Side-chain replacements in a nanobody against an actinomycete acyl carrier protein

A serine near the start of a helix, flanked by an aspartate and a phenylalanine, marked the binding site on the target, an acyl carrier protein from Actinomycetes. In this family, that serine normally carries the phosphopantetheine arm. The binder was a nanobody, varied in successive steps, with each variant built on the current lead and compared with it. All structures and changes in binding were computed, and none was measured experimentally.

Target sequence: MRAIDYPRVLEEVEACWRDVAPTSAMTLAPHDNLFEGGADSFTFIRLVRSVEAACEVTLPLLEVFEDPQLATIARCVIEARRR

Starting nanobody: QVQLQESGGGLVQAGGSLRLSCAASGTISKINLRGWYRQAPGKEREFVATILLSSKAQYADSVKGRFTISRDNAKNTVYLQMNSLKPEDTAVYYCAVVDTGPDYEEYWGQGTQVTVSS

Here is the predicted structure of the unmutated complex.
């Protein structure tokens, strides 16, 4: 993964998070666990769908669920685009 | 249509344990999130735990290390093992299913009371 691609994609993922997050959980660092940071099952699915739409990719739901971080989602976007 | 029935709630002293069950009936898509939420009097409903298929579980920070969610596919049942219970765990506990299909439907049980005395 190139350093230039990651920061741009992460910014897009962070924008999607801000759009779906409950007010009490708006601030997350890229490696914070989403569920520990205030997401619930609905927020998680909405985030995944929002990123898929914004970035025009299909994300691996199980992989993202097992390591549910904004950083992981960004990495998965980059990997999905290389296909 | 999905129907969910919780059981296992009750009164327990602080430090004790309870195991909640949530039996599901009806048609659920293959990929769904099963989870537990709780609502204390005067508070908003909050997330407790969730599990995808039979994979890794995710927990709210307040219960991590004390609660364990698990799933028995043969019985179509999800469990919440609650250990080291505290008075602040007192709430009505709801099980929920989030269907990840095209319609993105959610289903809720009726709730079971858990009361932890000090």
């Amino acid at each position: 993964m190139r350093a230039i691609d990651y920061p741009r994609v992460l910014e897009e993922v962070e924008a999607c998070w801000r759009d779906v997050a409950p007010t009490s959980a708006m601030t997350l660092a890229p490696h914070d666990n989403l569920f520990e940071g205030g997401a619930d099952s609905f927020t998680f699915i909405r985030l995944v769908r929002s990123v898929e739409a914004a970035c025009e990719v299909t994300l691996p739901l199980l992989e993202v669920f097992e390591d549910p971080q904004l950083a992981t989602i960004a990495r998965c976007v980059i990997e999905a685009r290389r296909r | 249509q999905v129907q969910l029935q919780e059981s296992g709630g009750g009164l327990v002293q602080a430090g004790g344990s309870l195991r909640l069950s949530c039996a599901a009936s009806g048609t659920i898509s293959k990929i769904n999130l099963r989870g537990w939420y709780r609502q204390a009097p005067g508070k908003e409903r909050e997330f407790v735990a969730t599990i995808l298929l039979s994979s890794k579980a995710q927990y709210a920070d307040s219960v991590k290390g004390r609660f364990t969610i698990s799933r028995d596919n043969a019985k179509n049942t999800v469990y919440l093992q609650m250990n080291s219970l505290k008075p602040e765990d007192t709430a009505v506990y709801y099980c929920a299913v989030v269907d990840t299909g095209p319609d993105y439907e959610e289903y809720w049980g009726q709730g079971t009371q858990v009361t932890v005395s000090s």

Residues were numbered sequentially along each chain, without an antibody numbering scheme. In the starting complex, the target's serine, Ser41, was hydrogen-bonded to the binder's Tyr37 and Thr50. The binder's CDR3 loop covered target Phe42 and Ile45, while CDR2 lay against target Phe35, Leu61, Leu62 and Phe65.

With K56R in CDR2, predicted binding was essentially unchanged. The binder's lysine had rested against target Glu66, and the arginine hydrogen-bonded to that residue's backbone instead. Both side chains are long and positively charged, and they appeared interchangeable beside this acidic residue. The starting design remained the current lead.

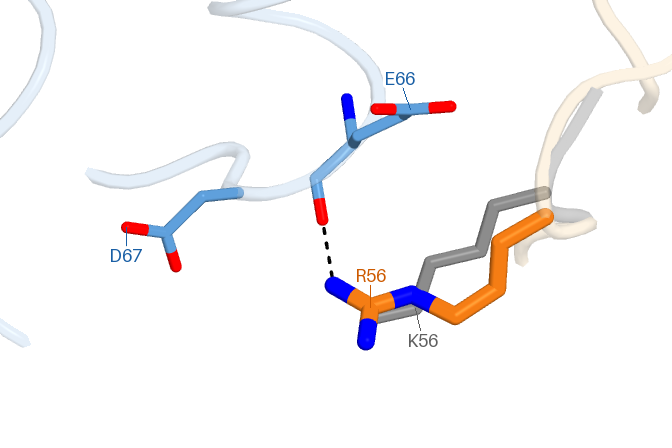
K56R beside target Glu66 and Asp67, with the old side chain in gray, the new one in orange and target residues in blue. The close-ups each come from a single predicted structure, whose polar contacts are dashed; some don't hold up in repeat predictions, and the text doesn't count them.

Y59W+V98P+Y104E was predicted to impair binding and was not kept. In CDR3, Tyr104 had contacted target Phe42, Ile45 and Arg46 and hydrogen-bonded to the Phe42 backbone, whereas glutamate made no lasting contact. Proline at binder position 98 kept valine's contacts with target Ser41 and Phe42 but lost Ile45, and position 59 in CDR2 stayed peripheral. Thinner coverage of this largely nonpolar helix face was a plausible cause.

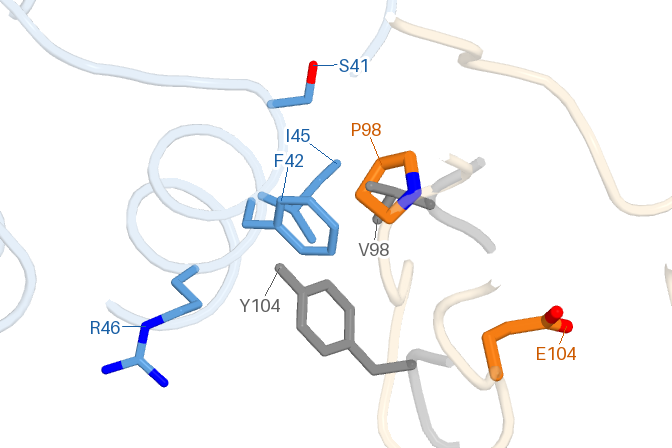
V98P and Y104E with target Ser41, Phe42, Ile45 and Arg46.

Predicted affinity fell sharply with S55K+Q58F+V98I, which was discarded. The model could not place this variant reliably, so only the original contacts were informative. Gln58 in CDR2 had hydrogen-bonded to target Asn33 and the Phe65 backbone while lying against Phe35, Phe65 and Pro68. Phenylalanine cannot form those bonds, although the replacements at the marginal binder Ser55 and at Val98 in CDR3 could also have contributed.

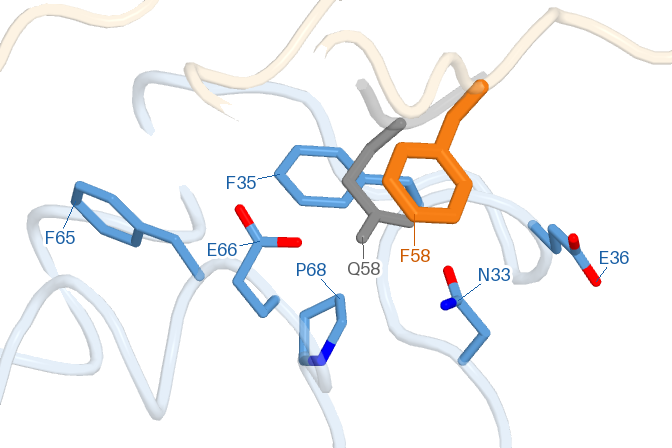
Q58F with target Asn33, Phe35, Glu36, Phe65, Glu66 and Pro68.

Q58N alone made the nanobody far less likely to bind, by the model, and was rejected. No dependable complex was obtained. Asparagine retains glutamine's amide but is one methylene shorter, which suggested that the binder needed the full reach of Gln58 to bridge target Asn33 and the Phe65 backbone.

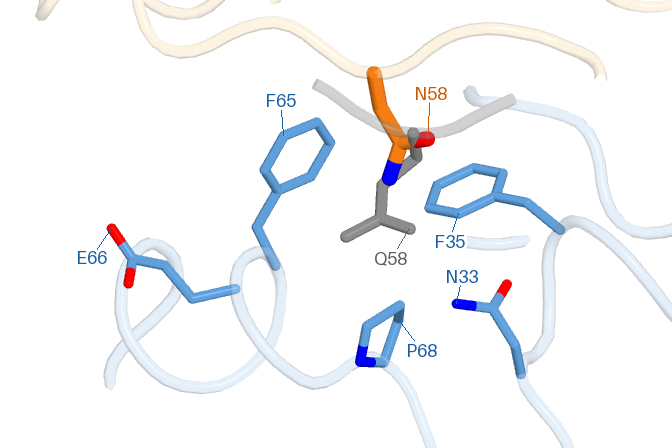
Q58N with target Asn33, Phe35, Phe65, Glu66 and Pro68.

For Q58E+Y104F+E106K, predicted binding was greatly reduced, the binding orientation was uncertain and the current lead stood. Glutamate matches the length of the binder's Gln58 but cannot donate a hydrogen bond to a backbone carbonyl. In CDR3, phenylalanine removed the hydroxyl of Tyr104, and lysine reversed the charge of Glu106, both next to target Phe42. The three effects could not be separated.

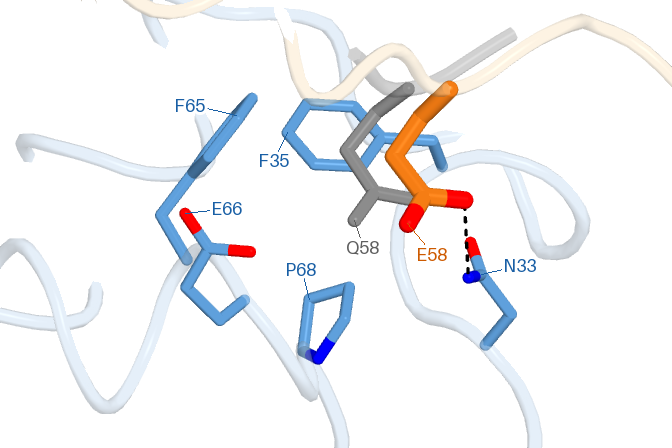
Q58E with target Asn33, Phe35, Phe65, Glu66 and Pro68.

T50R+L52Q+S55K, all in CDR2, was predicted to impair binding severely and was dropped without yielding a credible complex. The binder's Thr50 had fitted against target Phe35 and Phe65 and hydrogen-bonded to Ser41, while its Leu52 had met target Leu61, Leu62 and Phe65. A long, charged arginine and a polar glutamine probably suited this close, hydrophobic surface poorly.

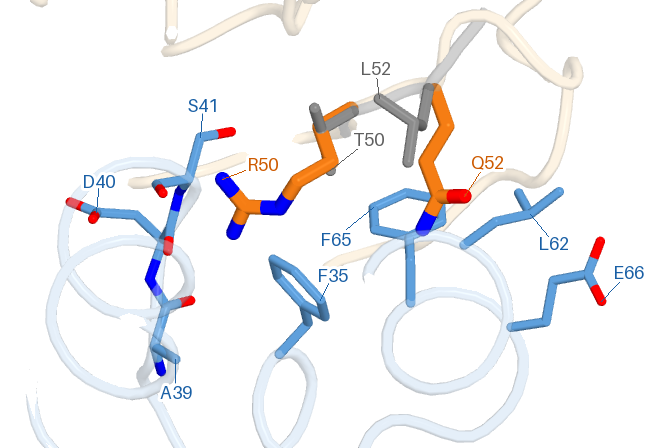
T50R and L52Q, laid onto the earlier design's pose, with target Phe35, Asp40, Ser41, Leu62 and Phe65.

Predicted affinity fell with Q58L+Y59W+G101K, and the variant was set aside. Leucine at binder position 58 touched only target Phe35, having lost both of glutamine's hydrogen bonds, and neither Trp59 nor the CDR3 Lys101 engaged the target consistently. The binder's Thr50 also lost its bond to target Ser41. Ile31 in CDR1 gained contacts with target Leu61, Leu62 and Phe65, but these apparently did not make up for the losses.

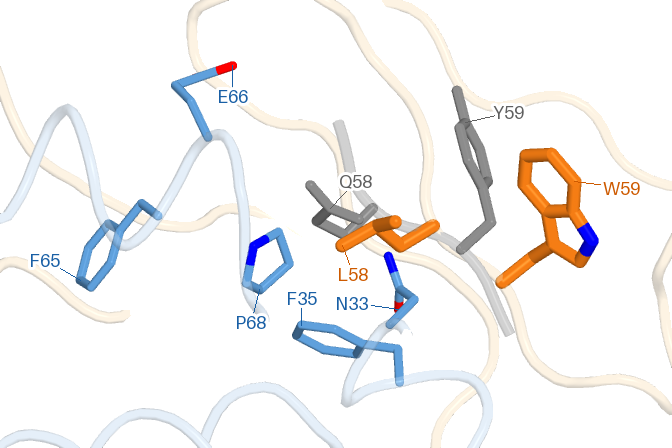
Q58L and Y59W with target Asn33, Phe35, Phe65, Glu66 and Pro68.

The variant L52Y+Q58F+V98F was much less likely to bind, by the model, and was not retained. Its position on the target was unresolved. Aromatic rings replaced the binder's Leu52 and Val98, which had already been in contact with the target's Leu62 and Phe42 patches, respectively, so crowding was possible. Removal of the Gln58 amide offered another explanation.

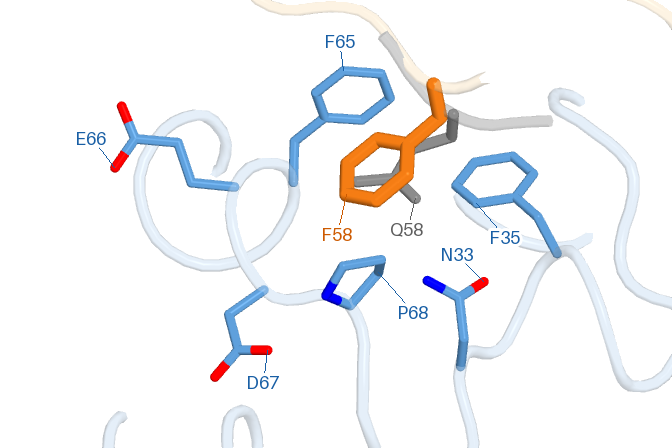
Q58F with target Asn33, Phe35, Phe65, Glu66, Asp67 and Pro68.

I51W+S55A+Q58G caused a large drop in predicted affinity, and the current lead was unchanged. The model found no convincing arrangement for the two proteins. In CDR2, Ile51 and Ser55 had only grazed the target near Phe65, whereas glycine at position 58 removed an entire hydrogen-bonding side chain. That loss was the most visible liability, but it was not isolated.

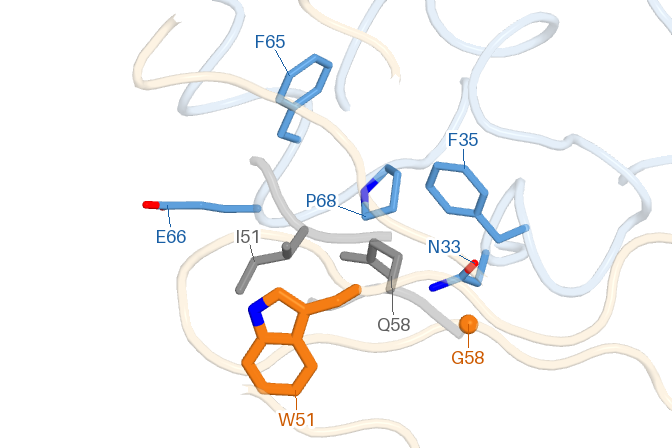
Q58G and I51W with target Asn33, Phe35, Phe65, Glu66 and Pro68.

With I51W alone, predicted binding was also greatly reduced, and the replacement was discarded. No reliable complex emerged, and the faint original contact with target Phe65 did not explain the result. This position usually points into the nanobody core, so tryptophan may have distorted the strand bearing the binder's Thr50 and Leu52.

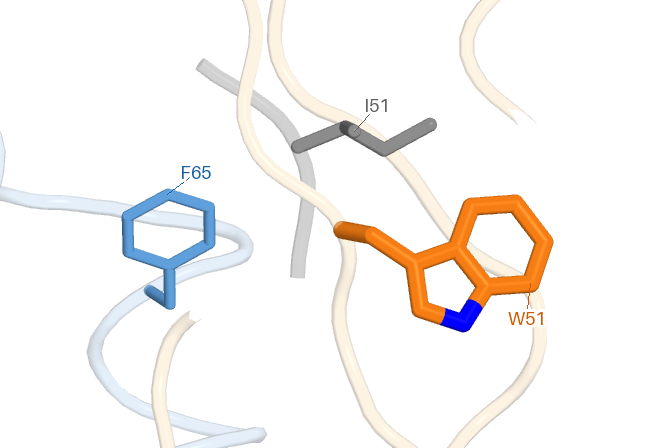
I51W beside target Phe65.

L33G+L52F+T100S was predicted to impair binding heavily and was not carried forward. Its placement was again uncertain. Glycine removed the CDR1 side chain that had touched target Ser41, Ile45 and Phe65, and serine removed a methyl group from the CDR3 threonine beside target Ile45. Phenylalanine added bulk near target Leu62. Either a cavity or crowding could have been responsible.

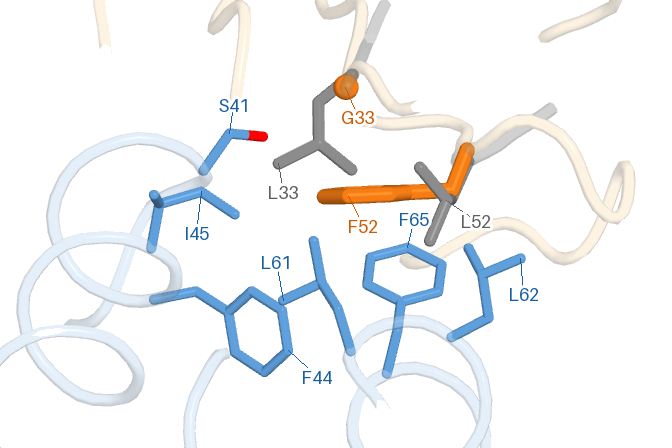
L52F and L33G with target Ser41, Phe44, Ile45, Leu61, Leu62 and Phe65.

Predicted affinity rose with Y104P, and this variant became the current lead. In CDR3, proline kept contact with target Ile45 but gave up tyrosine's interactions with Phe42 and Arg46. The binder's Tyr37 gained a hydrogen bond to target Ser41, while its Tyr37 and Trp108 lost contact with Phe42 and its Leu33 with Ile45. These contacts did not readily explain the gain. Proline restricts the backbone and may have held the loop in a favorable shape.

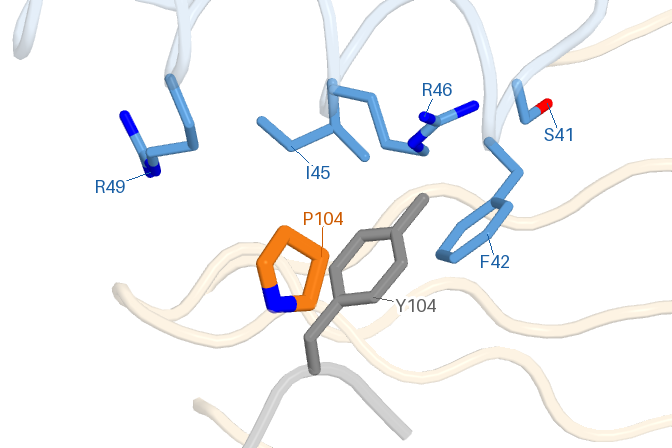
Y104P with target Ser41, Phe42, Ile45, Arg46 and Arg49.

I51P+A57F+E106Q left the nanobody far less likely to bind, by the model, and was rejected. No trustworthy complex was available. The binder's Ile51 and Ala57 had been marginal to target Phe65, and its Glu106 had lain against target Phe42. Proline may have disrupted the strand leading into CDR2, consistent with the earlier sensitivity of position 51, though the other replacements could not be excluded.

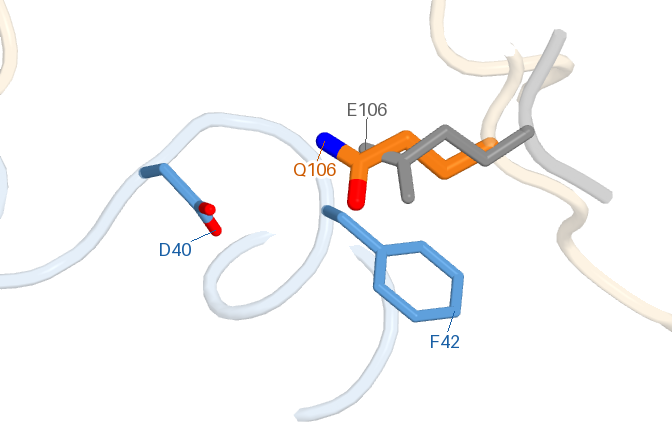
E106Q with target Asp40 and Phe42.

With L33F+A57V+E106R, predicted binding was improved, and all three replacements entered the current lead. In CDR1, phenylalanine kept leucine's contacts with target Ser41 and Phe65 and also reached Phe44. In CDR3, arginine stayed against target Phe42 and formed a salt bridge with Asp40, which glutamate could not do. Val57 remained peripheral in CDR2. The binder's Tyr37 and Thr50 lost their hydrogen bonds to target Ser41, with Tyr37 bonding to Asp40 instead. Fuller aromatic packing and better charge pairing were both plausible contributors.

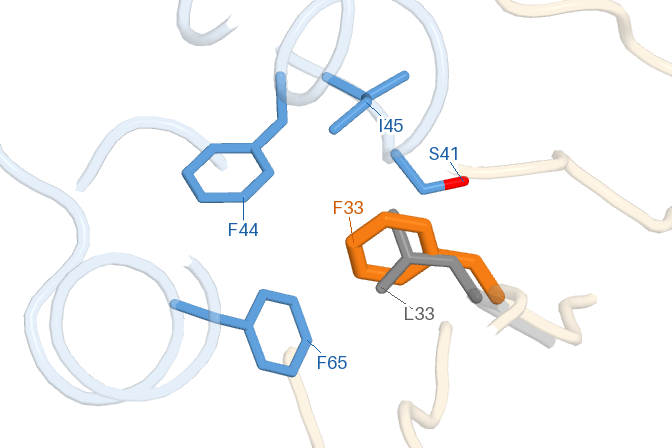
L33F with target Ser41, Phe44, Ile45 and Phe65.

P104W lowered predicted affinity, so the proline was retained. It had lain against target Ile45 and Arg49 in the current lead, whereas tryptophan contacted Phe42 and Arg46. The binder's Thr100 lost contact with target Ile45 and Leu61, and the backbone of its Gly101 lost a hydrogen bond to target Arg49. The large ring appeared to gain its own contacts at the expense of the rest of CDR3.

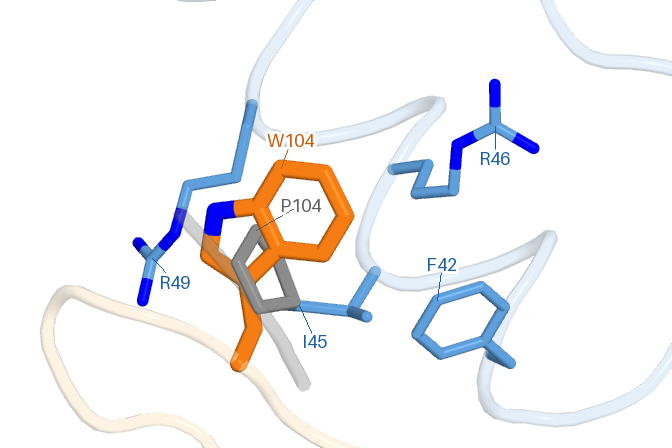
P104W with target Phe42, Ile45, Arg46 and Arg49.

L53E made no appreciable difference to predicted binding and was not adopted at this step. Leucine and glutamate at this CDR2 position both touched target Leu62. The contact was probably exposed enough for the glutamate's methylenes to meet the target while its charge remained in solvent.

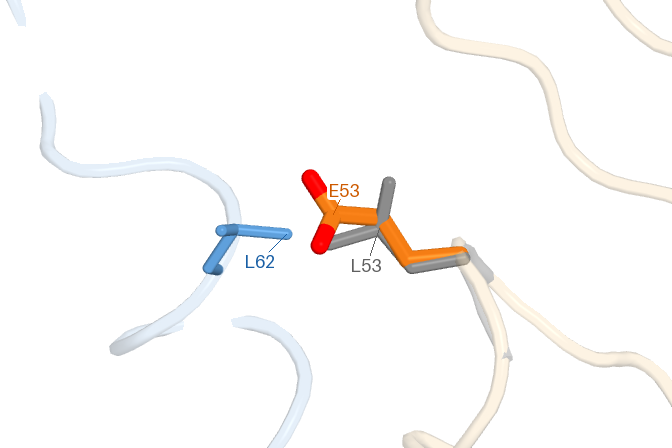
L53E beside target Leu62.

F33E+V98I+P102E reduced predicted binding greatly and was discarded. Glutamate at binder position 33 hydrogen-bonded to target Ser41 but lost the ring's contacts with Phe44 and Phe65. The binder's Tyr37 switched its hydrogen bond from target Asp40 to Ser41. In CDR3, Ile98 added a contact with target Ser41, and Glu102 remained only loosely associated with target Arg49. The likeliest cause was a charge placed in an aromatic pocket, for which extra bonds to the serine did not compensate.

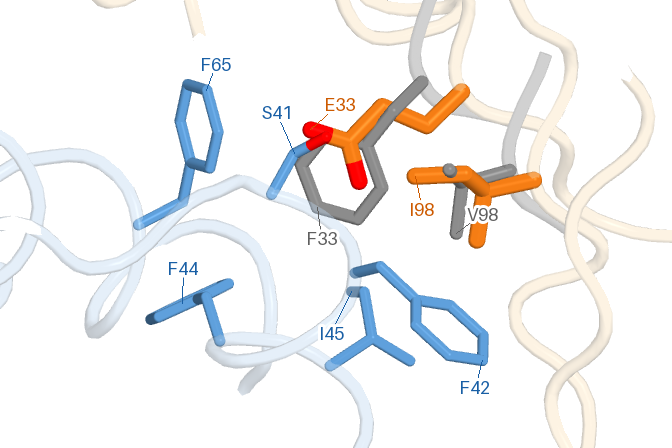
F33E and V98I with target Ser41, Phe42, Phe44, Ile45 and Phe65.

L52V+L53E+G101Y was predicted to improve binding and became the current lead. In CDR2, the smaller valine kept target Leu62 and Phe65 but released Leu61, and Glu53 still touched Leu62. In CDR3, Tyr101 had no persistent contact, losing the backbone bond that glycine had made to target Arg49. Elsewhere, the binder's Ile31, Val98 and Pro104 gained contacts with target Leu62, Ser41 and Phe42, respectively, while its Thr100 lost Leu61. Because L53E alone had been neutral, a resettling of the loops through the other replacements was a reasonable inference.

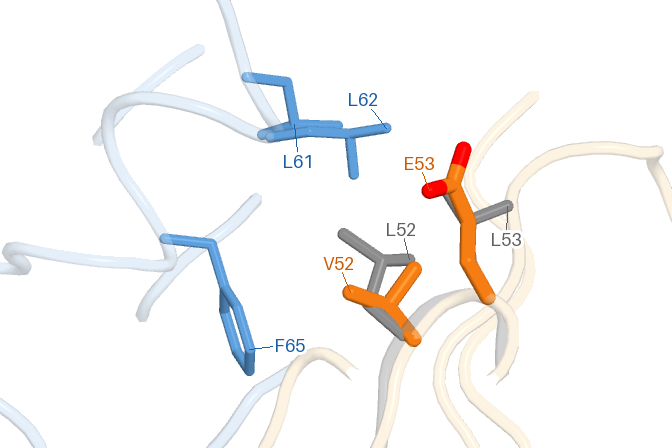
L52V and L53E with target Leu61, Leu62 and Phe65.

Predicted affinity fell with P102E+E105I+R106Y, all in CDR3, and the current lead was kept. Tyrosine at binder position 106 still lay against target Phe42 but exchanged the salt bridge with Asp40 for a hydrogen bond. Glu102 lacked the backbone bond that proline had made to target Arg49, and position 105 stayed marginal. The binder gained contacts with target Ile45 and a bond to Ser41, while losing some contact with Leu62. Weaker anchoring at the two charged target residues may have outweighed the gains.

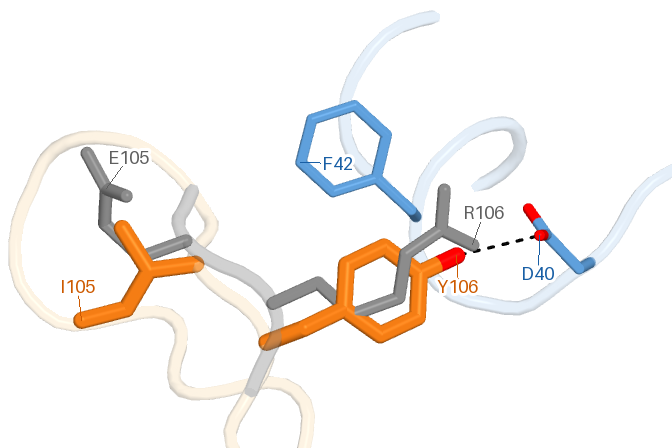
R106Y and E105I with target Asp40 and Phe42.

The best design overall carried L33F+L52V+L53E+A57V+G101Y+Y104P+E106R. Its predicted binding was far better than that of the starting nanobody, and its interface was modelled with confidence.

Final nanobody: QVQLQESGGGLVQAGGSLRLSCAASGTISKINFRGWYRQAPGKEREFVATIVESSKVQYADSVKGRFTISRDNAKNTVYLQMNSLKPEDTAVYYCAVVDTYPDPERYWGQGTQVTVSS

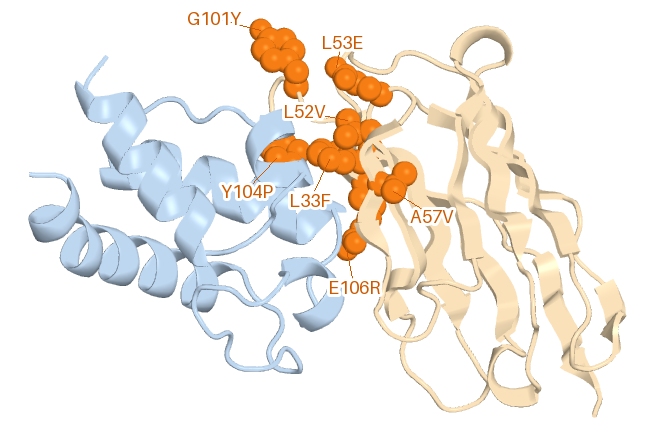
The whole final complex, with the target in pale blue, the binder in pale orange and side chains that differ from the start as orange spheres.

Taken together, the predictions favored a binder that covered the hydrophobic surface around the target's Ser41 and anchored it with well-placed polar groups. They most consistently favored glutamine at binder position 58, bridging target Asn33 and the Phe65 backbone. The best design placed phenylalanine at binder position 33 against target Phe44, Leu61 and Phe65, with compact side chains at 50, 52 and 98. Arginine at 106 paired with target Asp40, which the framework Tyr37 and Phe47 also contacted, and the framework Lys64 paired with target Glu36. Proline at 104 was preferred to tyrosine or tryptophan, in a CDR3 loop whose backbone bonded to target Arg49. Of the retained replacements, only that proline raised predicted affinity in a test of its own.

The predictions tolerated leucine or glutamate at binder position 53 and lysine or arginine at 56. They argued against replacing Gln58, even with asparagine, and against tryptophan at 51 or 104. With less certainty, since these were tested only in combination, they also disfavored glycine or a charge at 33, a long charged side chain at 50, and aromatic or polar side chains at 52.